Researcher: The binder is an antibody Fv, and the target is a GIY-YIG domain-containing protein, possibly just one domain of it.

Target: MEEFVVYILYSEKFNKNYTGFTSNLIERFKSHNRLEAKGYTLKFRPWKVIHLEFFNSKSEAMKREKYLKTGIGREFIKDLIQKL

Starting design: VH: EVQLVESGPALVKPTQTLTLTCSFSGFSLSIPSYFVSWIRQPPGKALEWLALIGNLLGRKYITYSSSLKTRLTISKDTSKSQVVLTMTNMDPVDTATYYCARTTLYFGDDFFTIDLWGRGTLVTVSS VL: QPVLTQPPSASGTPGQRVTISCSGSSSNIGRNGVSWYQQVPGTAPKLLIYGNNNRPSGVPDRFSGSKSATSASLAISGLQSEDEADYYCAAWDNSLSPSWVFGGGTKLTVL

The predicted pose of the binder on its target:
């Protein structure tokens, strides 16, 4: 039942991106709680969600998140941003 | 570069079904934060939201104005960059300019923004 | 009919500062960002402010927005004749029948 979601955020105002994962994305959105009320993601609000990937396991989601933070992953994110 | 264009009949008779198509370019509904809304404005009156469609957390998400939901159907074709609104049983009070608009969901702040509007199309409902 | 309450009209002279209020509730303005739209007669609305106080590219910095509790305000400083238009506030409403809600609009006259 629990889904893990890797997400990519983009802040047009600050030209920043962020990659993370969560098991609570749907619940947090429905309850209107802030997903990540930490310094970086709070500092560069507002954010658009530009990409989502769903996983049945935490380990697969973490592996994908790590990949997206590599050079090849950063190029993938760069391409997503160009299409906005 | 982002554009939305409404198309459909300018004149509809009472009881007929209205079908409006929103054709857009410069963005895609494959982007999770992007949605399309329909909004109408009767002549000289305030804006009234009708419906919204997009993908919320990977799944098709649709919501309708509660007062009009029995008369409205909205659909999308992401590959054609089109959204279609159907409204049944038209009445002269439904005479309005109908707009489609990009609606952006901002993450972390949990809000929608209607950020880009089409030019609108006037639909007159008259015998 | 409009869920959000705005004054029906406002006025000012060139160079003045004008504010337009928008009153809502805990299910809309109290929980969600407020947007403001300018509508010149005969044209489509244009986004001026989103997320309470953000200006999209191309909107002059003399337009500003703010929010306190369940009320919001649009301020226009250095009023110009081309600012004569209708202004609408809007927000998402998270009540049991969630929907997008608009104010009734404010007609701004530049004297």
């Amino acid at each position: 039942m629990e889904e893990f979601v890797v997400y990519i955020l983009y802040s047009e105002k600050f030209n920043k991106n962020y990659t993370g994962f969560t098991s609570n994305l749907i619940e947090r959105f429905k309850s209107h709680n802030r997903l990540e009320a930490k310094g970086y993601t709070l500092k560069f609000r507002p954010w658009k969600v530009i990409h989502l990937e769903f996983f049945n396991s935490k380990s697969e989601a973490m592996k994908r998140e790590k990949y997206l933070k590599t050079g090849i992953g950063r190029e993938f994110i760069k391409d997503l941003i160009q299409k906005l | 570069e982002v554009q939305l264009v409404e198309s459909g009949p300018a004149l509809v008779k009472p009881t007929q079904t209205l079908t409006l198509t929103c054709s857009f370019s410069g963005f895609s509904l494959s982007i999770p934060s992007y949605f399309v809304s329909w909004i109408r404005q009767p002549p000289g009156k305030a804006l009234e939201w009708l419906a919204l469609i997009g993908n919320l957390l990977g799944r098709k998400y649709i919501t309708y104005s509660s007062s009009l939901k029995t008369r409205l159907t909205i659909s999308k074709d992401t590959s054609k960059s089109q959204v279609v609104l159907t409204m049944t049983n038209m009445d002269p009070v439904d005479t309005a300019t109908y707009y489609c608009a990009r609606t952006t969901l901002y993450f972390g702040d949990d809000f929608f923004t209607i950020d880009l509007w089409g030019r609108g199309t006037l639909v007159t409902v008259s015998s | 009919q409009p869920v959000l309450t705005q004054p029906p009209s406002a006025s000012g002279t060139p160079g003045q500062r004008v504010t337009i209020s928008c009153s809502g509730s805990s299910s809309n303005i109290g929980r969600n960002g407020v947007s403001w739209y300018q509508q010149v007669p005969g044209t489509a609305p244009k986004l001026l402010i989103y997320g309470n106080n953000n200006r999209p590219s191309g909107v002059p910095d003399r337009f500003s927005g703010s929010k306190s509790a369940t009320s919001a305000s649009l301020a226009i400083s250095g009023l110009q004749s081309e600012d004569e238009a209708d202004y609408y506030c809007a927000a998402w409403d998270n009540s049991l029948s969630p929907s997008w809600v608009f104010g009734g609009g404010t007609k701004l006259t530049v004297l």

How does it sit?

Modeller: Every structure and outcome here is a computer prediction, not a measurement. Numbering runs sequentially along each chain, without an antibody scheme. VH makes most of the contacts. Its CDR-H1 lies along the target's strand from K48 to L52, with VH S33 bonded to the backbone of target V49. In CDR-H2, VH L56 and L57 cover a hydrophobic helix face around target F29. In CDR-H3, VH F107 pairs backbones with target W47, and VH D109 forms salt bridges to target R34 and R45. VL touches the periphery.

Researcher: The first trial is VH S33D/L105F/Y106W/G108Q. VH S33 bonds to target V49, L105 rests on target F29, Y106 lies over target P46 to K48, and G108 grazes target R34, L35 and R45. True or false: this would favor binding relative to the start.

Modeller: False; it is predicted to disfavor binding strongly, and no reliable pose emerges. Every side chain grows, so crowding is plausible, but no single replacement can be blamed.

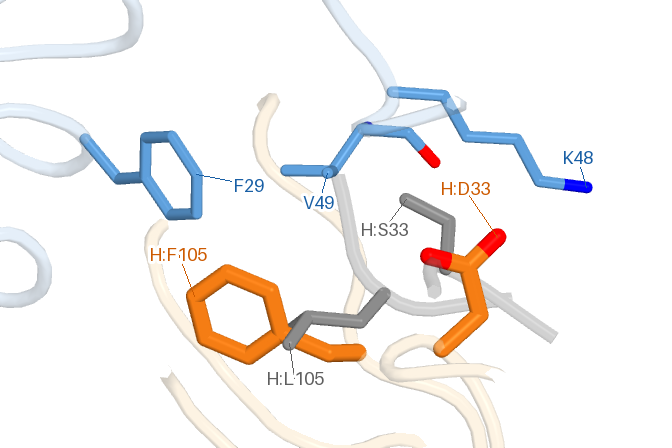
VH S33D and L105F near target F29, K48 and V49, with old side chains gray, new ones orange and target residues blue. The close-ups each come from a single predicted structure, whose polar contacts are dashed; some don't hold up in repeat predictions, and the text doesn't count them.

Researcher: Should I expect VH S33A/L57I/D110H to boost binding? Besides VH S33 on the strand, this involves L57, against target L25, I26 and F29, and D110, which skims target H32 and R34.

Modeller: No, expect about the same binding, so the starting design stays. VH A33 loses the hydroxyl's bond but keeps the backbone pairing with target V49. VH I57 holds the same patch and reaches target F54, while H110 only brushes target P46. Preserving backbone pairing and hydrophobic cover may be enough here.

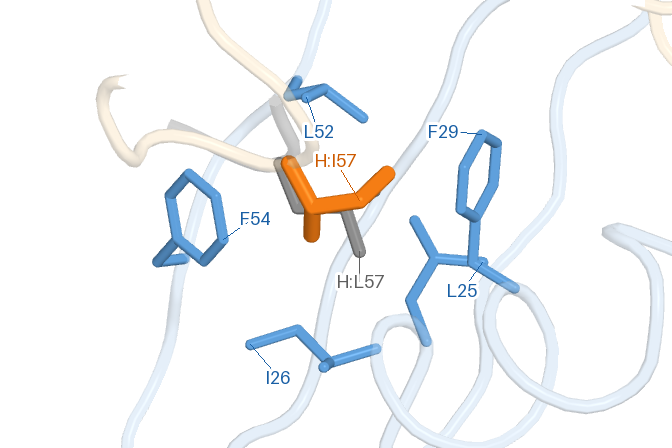
VH L57I among target L25, I26, F29, L52 and F54.

Researcher: How does VH P32G/S33A/Y34L/Y106H fare? VH P32 sits on target V49 to L52, Y34 hydrogen-bonds to target K48 and touches L84, and S33 and Y106 flank that same lysine.

Modeller: It fares far worse in the prediction, with no dependable placement. Trading a rigid proline for glycine and removing both tyrosines around target K48 could loosen the hold on the strand.

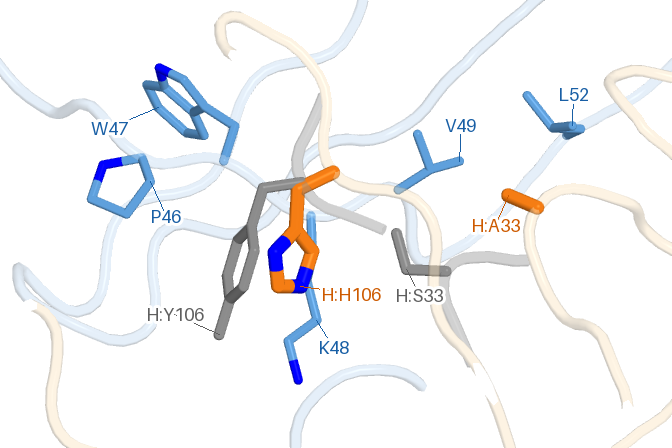
VH Y106H and S33A beside target P46, W47, K48 and V49.

Researcher: Would skipping VH L105I/Y106R/G108K mean missing a better binder? These are again the CDR-H3 residues by target F29, P46 to K48, and R45.

Modeller: No, predicted binding falls sharply, and the pose is unresolved. The new positive charges might be repelled by target R34, R45 and K48, and an aromatic contact is gone too.

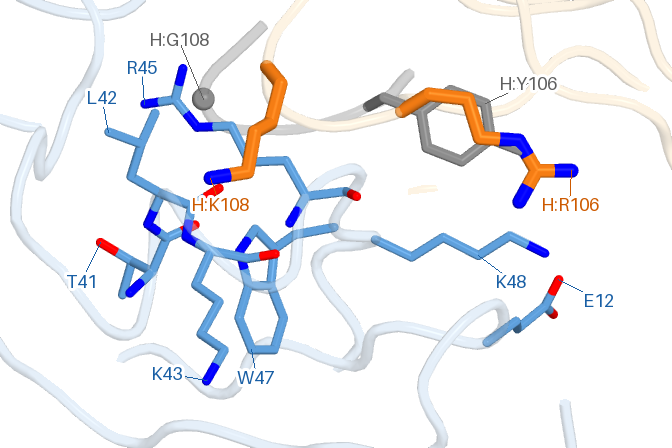
VH Y106R and G108K, laid onto the earlier design's pose, near target E12, K43, R45 and K48.

Researcher: Does VH F107Y alone tend to improve or spoil binding? The phenylalanine nestles among target L9, L25, L35 and V49.

Modeller: It tends to spoil predicted binding. The tyrosine keeps target L9, V49 and the backbone bond, and leans on W47, but loses L25 and L35. In this setting, the hydroxyl may shift the ring away from those leucines.

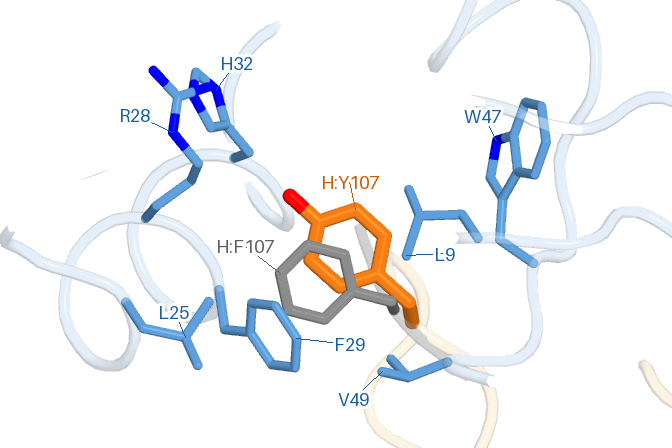
VH F107Y with target L9, L25, W47 and V49.

Researcher: Does VH G26L/F107R/D109G make a weaker binder? VH G26 just reaches target L84, F107 occupies the hydrophobic patch, and D109 pairs with target R34 and R45.

Modeller: Yes, a much weaker one by prediction, with no trustworthy pose. Putting a charge among hydrophobic residues while removing salt bridges is a likely cause.

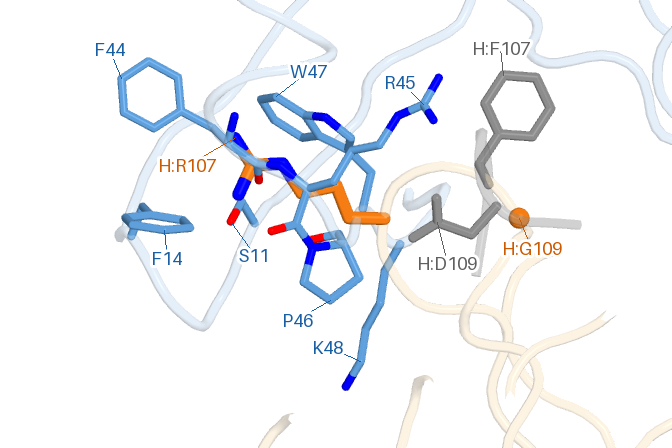
VH F107R and D109G, laid onto the earlier design's pose, near target R45, P46, W47 and K48.

Researcher: Take VH I31L/L56P/L57A/Y106H. VH I31 touches target L84, L56 and L57 cover the helix face, and Y106 covers target P46 to K48. True or false: this would favor binding.

Modeller: False; modelled binding is far poorer, and the complex has no settled arrangement. Proline and alanine probably cover the helix less well, though the loss of VH Y106 could matter as much.

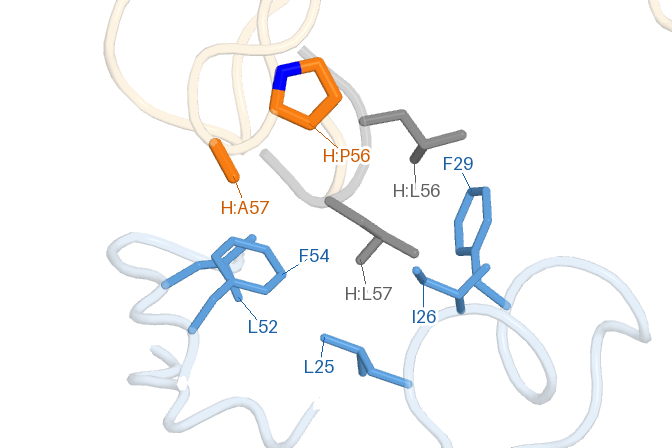
VH L57A and L56P, laid onto the earlier design's pose, by target L25, I26 and F29.

Researcher: Should I expect a boost from VH V36I/F107Y with VL N94D/W100Y? VH F107 is in its hydrophobic patch, VL N94 touches target H32, and the other two make no lasting contact.

Modeller: Yes, a boost is predicted, and this becomes the best design so far. VH Y107 keeps its backbone bond and lies against target F29 and V49, while VH L105 leaves F29. The other new residues have no stable target contact. Since VH F107Y alone is unfavorable, its companions presumably change how the loops sit, but the contacts don't show which matters.

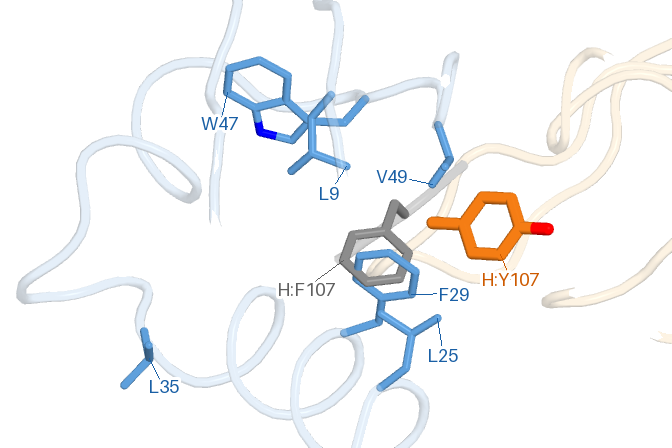
VH F107Y with target F29, L35, W47 and V49.

Researcher: How does VH L105V fare against that design? The leucine now only grazes target W47.

Modeller: It fares worse in the model. The valine reaches target F29, but VH Y106 comes off target W47. That exchange may be unfavorable in this particular loop, though the contacts don't settle it.

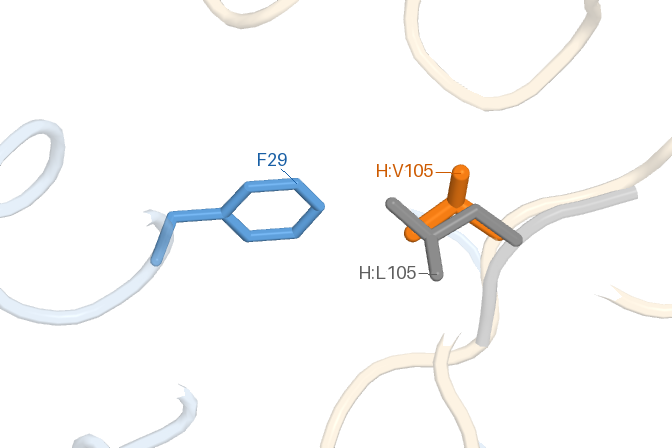
VH L105V next to target F29.

Researcher: Would leaving out VH G108P mean missing a better binder? The glycine has no persistent contact at this point.

Modeller: Yes, keep it; it is predicted to bind better and is now the best design so far. The proline rests against target A37 and R45. VH Y106 gains a hydrogen bond to target E12 while leaving W47, and VH D109 gains a backbone hydrogen bond to target R34 while losing its R45 salt bridge. Proline probably stiffens the loop in a useful shape and adds nonpolar surface.

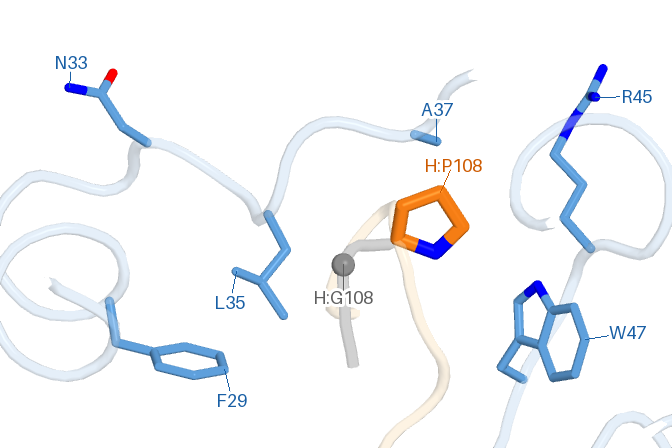
VH G108P near target L35, A37 and R45.

Researcher: Does VH T103V/L105V/D110T tend to improve or spoil binding? VH T103 stays off the target, L105 skims target W47 and K48, and D110 lies against target R34.

Modeller: It tends to improve predicted binding, so it carries forward. VH T110 touches target F29 and hydrogen-bonds to the backbone of N33, while both valines stay largely clear. VH L57 gains target L35, and VH R59 engages target E3 and I26. Backbone hydrogen bonds to target R34 are lost, as is VH S33's packing on target V49. Threonine's methyl and hydroxyl seem suited to this mixed surface, but its effect isn't isolated.

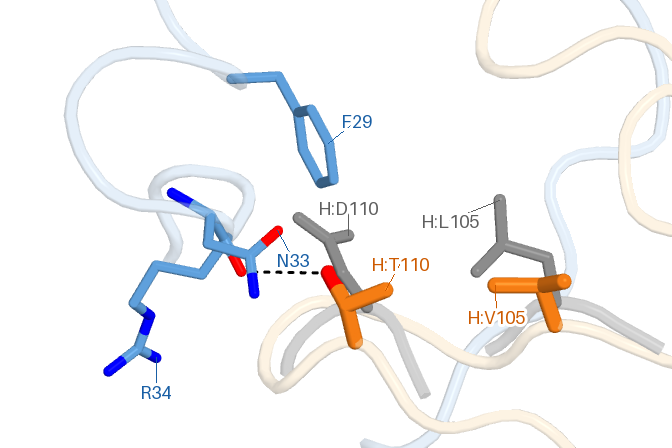
VH D110T and L105V near target F29, N33 and R34.

Researcher: Does VH F27V/L57M/Y107E with VL N54G weaken binding? VH F27 brushes target K83, L57 covers the helix and target L35, Y107 contacts target F29, L35 and V49, and VL N54 bonds to target K13.

Modeller: Yes, it is expected to be far weaker. VH E107 keeps the backbone bond but loses target F29 and V49, and VH M57 packs only against target L25 and L52. VH V27 and VL G54 make no lasting contact, and VH P108 lets go of target L35. The lost hydrophobic cover probably contributes.

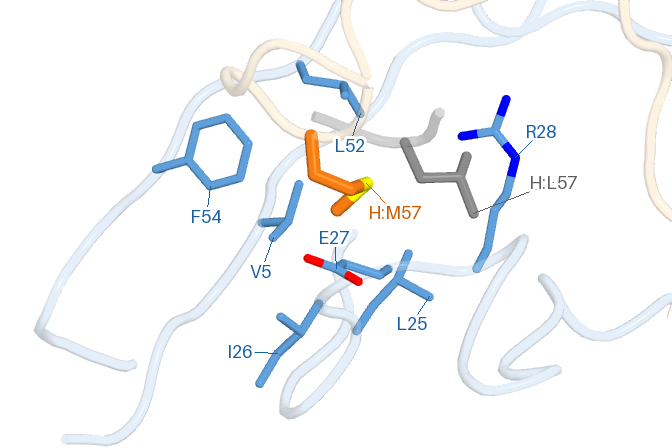
VH L57M near target L25, I26, L52 and F54.

Researcher: Consider VH Y34G/Y106H with VL D94Y. The VH tyrosines both touch target K48, with Y34 hydrogen-bonded to it and Y106 to target E12. VL D94 now bonds to target N33. True or false: this would favor binding.

Modeller: False; it would strongly disfavor modelled binding. VH G34 loses contact, H106 holds target P46 and W47 without E12 or K48, and VL Y94 merely grazes target H32. VH S33 also loses its backbone pairing, which suggests that the tyrosines help seat CDR-H1 on the strand.

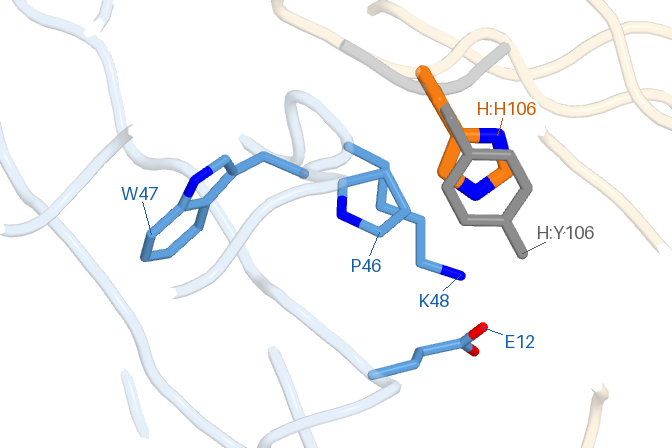
VH Y106H with target E12, P46, W47 and K48.

Researcher: Should I expect VH F27L/L56Q/Y106V to boost binding? VH F27 is near target K83, L56 rests on target F29, and Y106 spans target E12, P46 and K48.

Modeller: No, expect a steep decline, with no credible pose. Valine has neither tyrosine's ring nor its hydroxyl, and glutamine is a polar partner for target F29. Either could contribute.

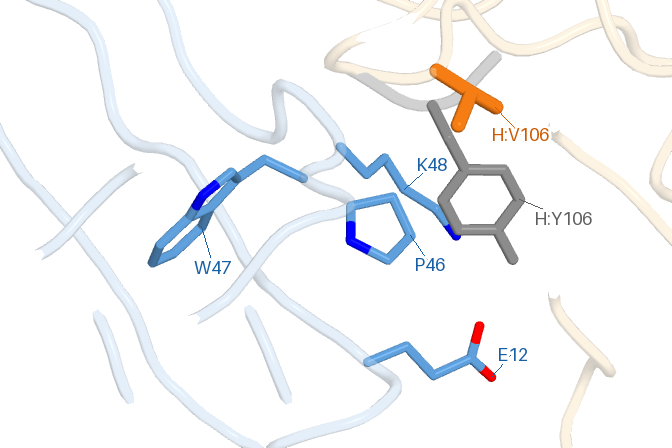
VH Y106V with target E12, P46, W47 and K48.

Researcher: How does VH V105E fare? The valine only lightly touches target W47 and K48.

Modeller: It fares far worse in the prediction. The glutamate skims target F29, W47 and K48 without forming a salt bridge. VH L57 loses target L35, and VH R59 loses target E3 and I26. New contacts from VH S33 to target V49 and VL N32 to target R34 don't compensate. An unpaired charge in these largely nonpolar surroundings may displace the loops.

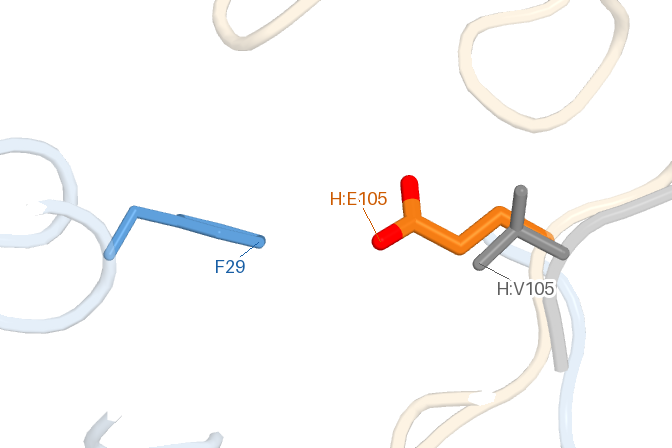
VH V105E next to target F29.

Researcher: Would omitting VH S33N/Y34L/L56I/Y107F mean missing a better binder? VH S33 and Y34 hold target V49 and K48, while L56 and Y107 both meet target F29.

Modeller: No, computed binding declines greatly. VH I56 and F107 keep their predecessors' contacts. VH N33 still hydrogen-bonds to target V49 but loses the backbone pairing, L34 disengages, and VH I31 leaves target L84. That points toward CDR-H1 without singling out a replacement.

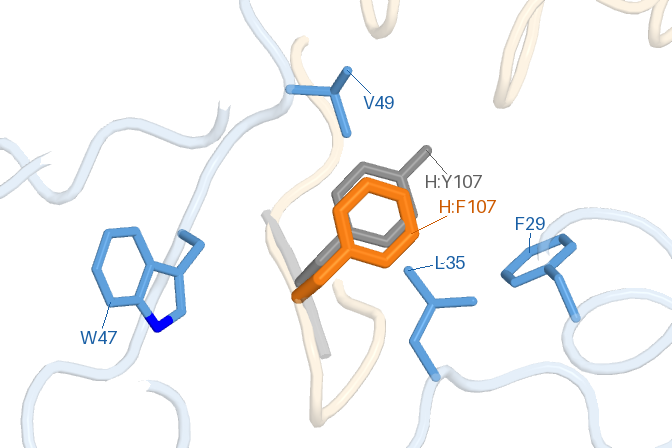
VH Y107F among target F29, L35, W47 and V49.

Researcher: Which design is best overall?

Modeller: The one carrying VH V36I/T103V/L105V/F107Y/G108P/D110T and VL N94D/W100Y. It is predicted to bind far better than the start, with a confidently modelled interface.

Final design: VH: EVQLVESGPALVKPTQTLTLTCSFSGFSLSIPSYFISWIRQPPGKALEWLALIGNLLGRKYITYSSSLKTRLTISKDTSKSQVVLTMTNMDPVDTATYYCARVTVYYPDTFFTIDLWGRGTLVTVSS VL: QPVLTQPPSASGTPGQRVTISCSGSSSNIGRNGVSWYQQVPGTAPKLLIYGNNNRPSGVPDRFSGSKSATSASLAISGLQSEDEADYYCAAWDDSLSPSYVFGGGTKLTVL

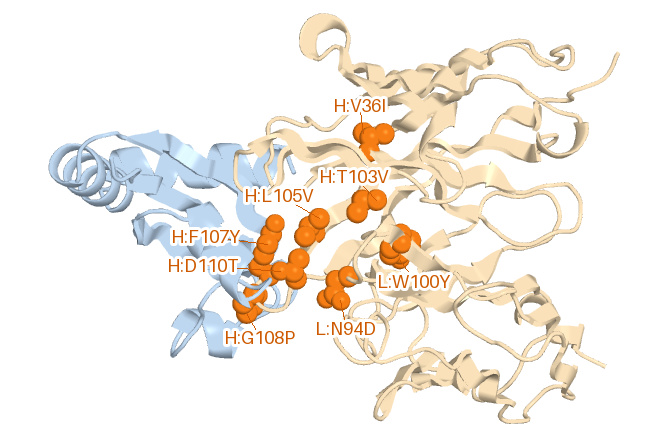
The whole final complex, with the target pale blue, the binder pale orange and side chains that differ from the start as orange spheres.

Researcher: What does this target want from a binder?

Modeller: The predictions favor backbone pairing with target V49 and W47, from a small residue at VH 33 and an aromatic one at VH 107, where the better ring depends on context. They favor tyrosines at VH 34 and 106 around target K48: every variant replacing either does far worse, though always alongside other changes. Hydrophobic residues at VH 56 and 57 suit the face around target F29, and proline at VH 108 has direct support. The best design also uses VH P32 on the strand, VH T110 by target N33, and salt bridges from VH R59 and D109 to target E3 and R34.

The predictions argue against glutamate at VH 105 and, less directly, against charges at VH 106 to 108 or disturbing CDR-H1's fit to the strand. They also favor judging replacements in context, since VH F107Y and L105V each do worse alone yet belong to better combinations.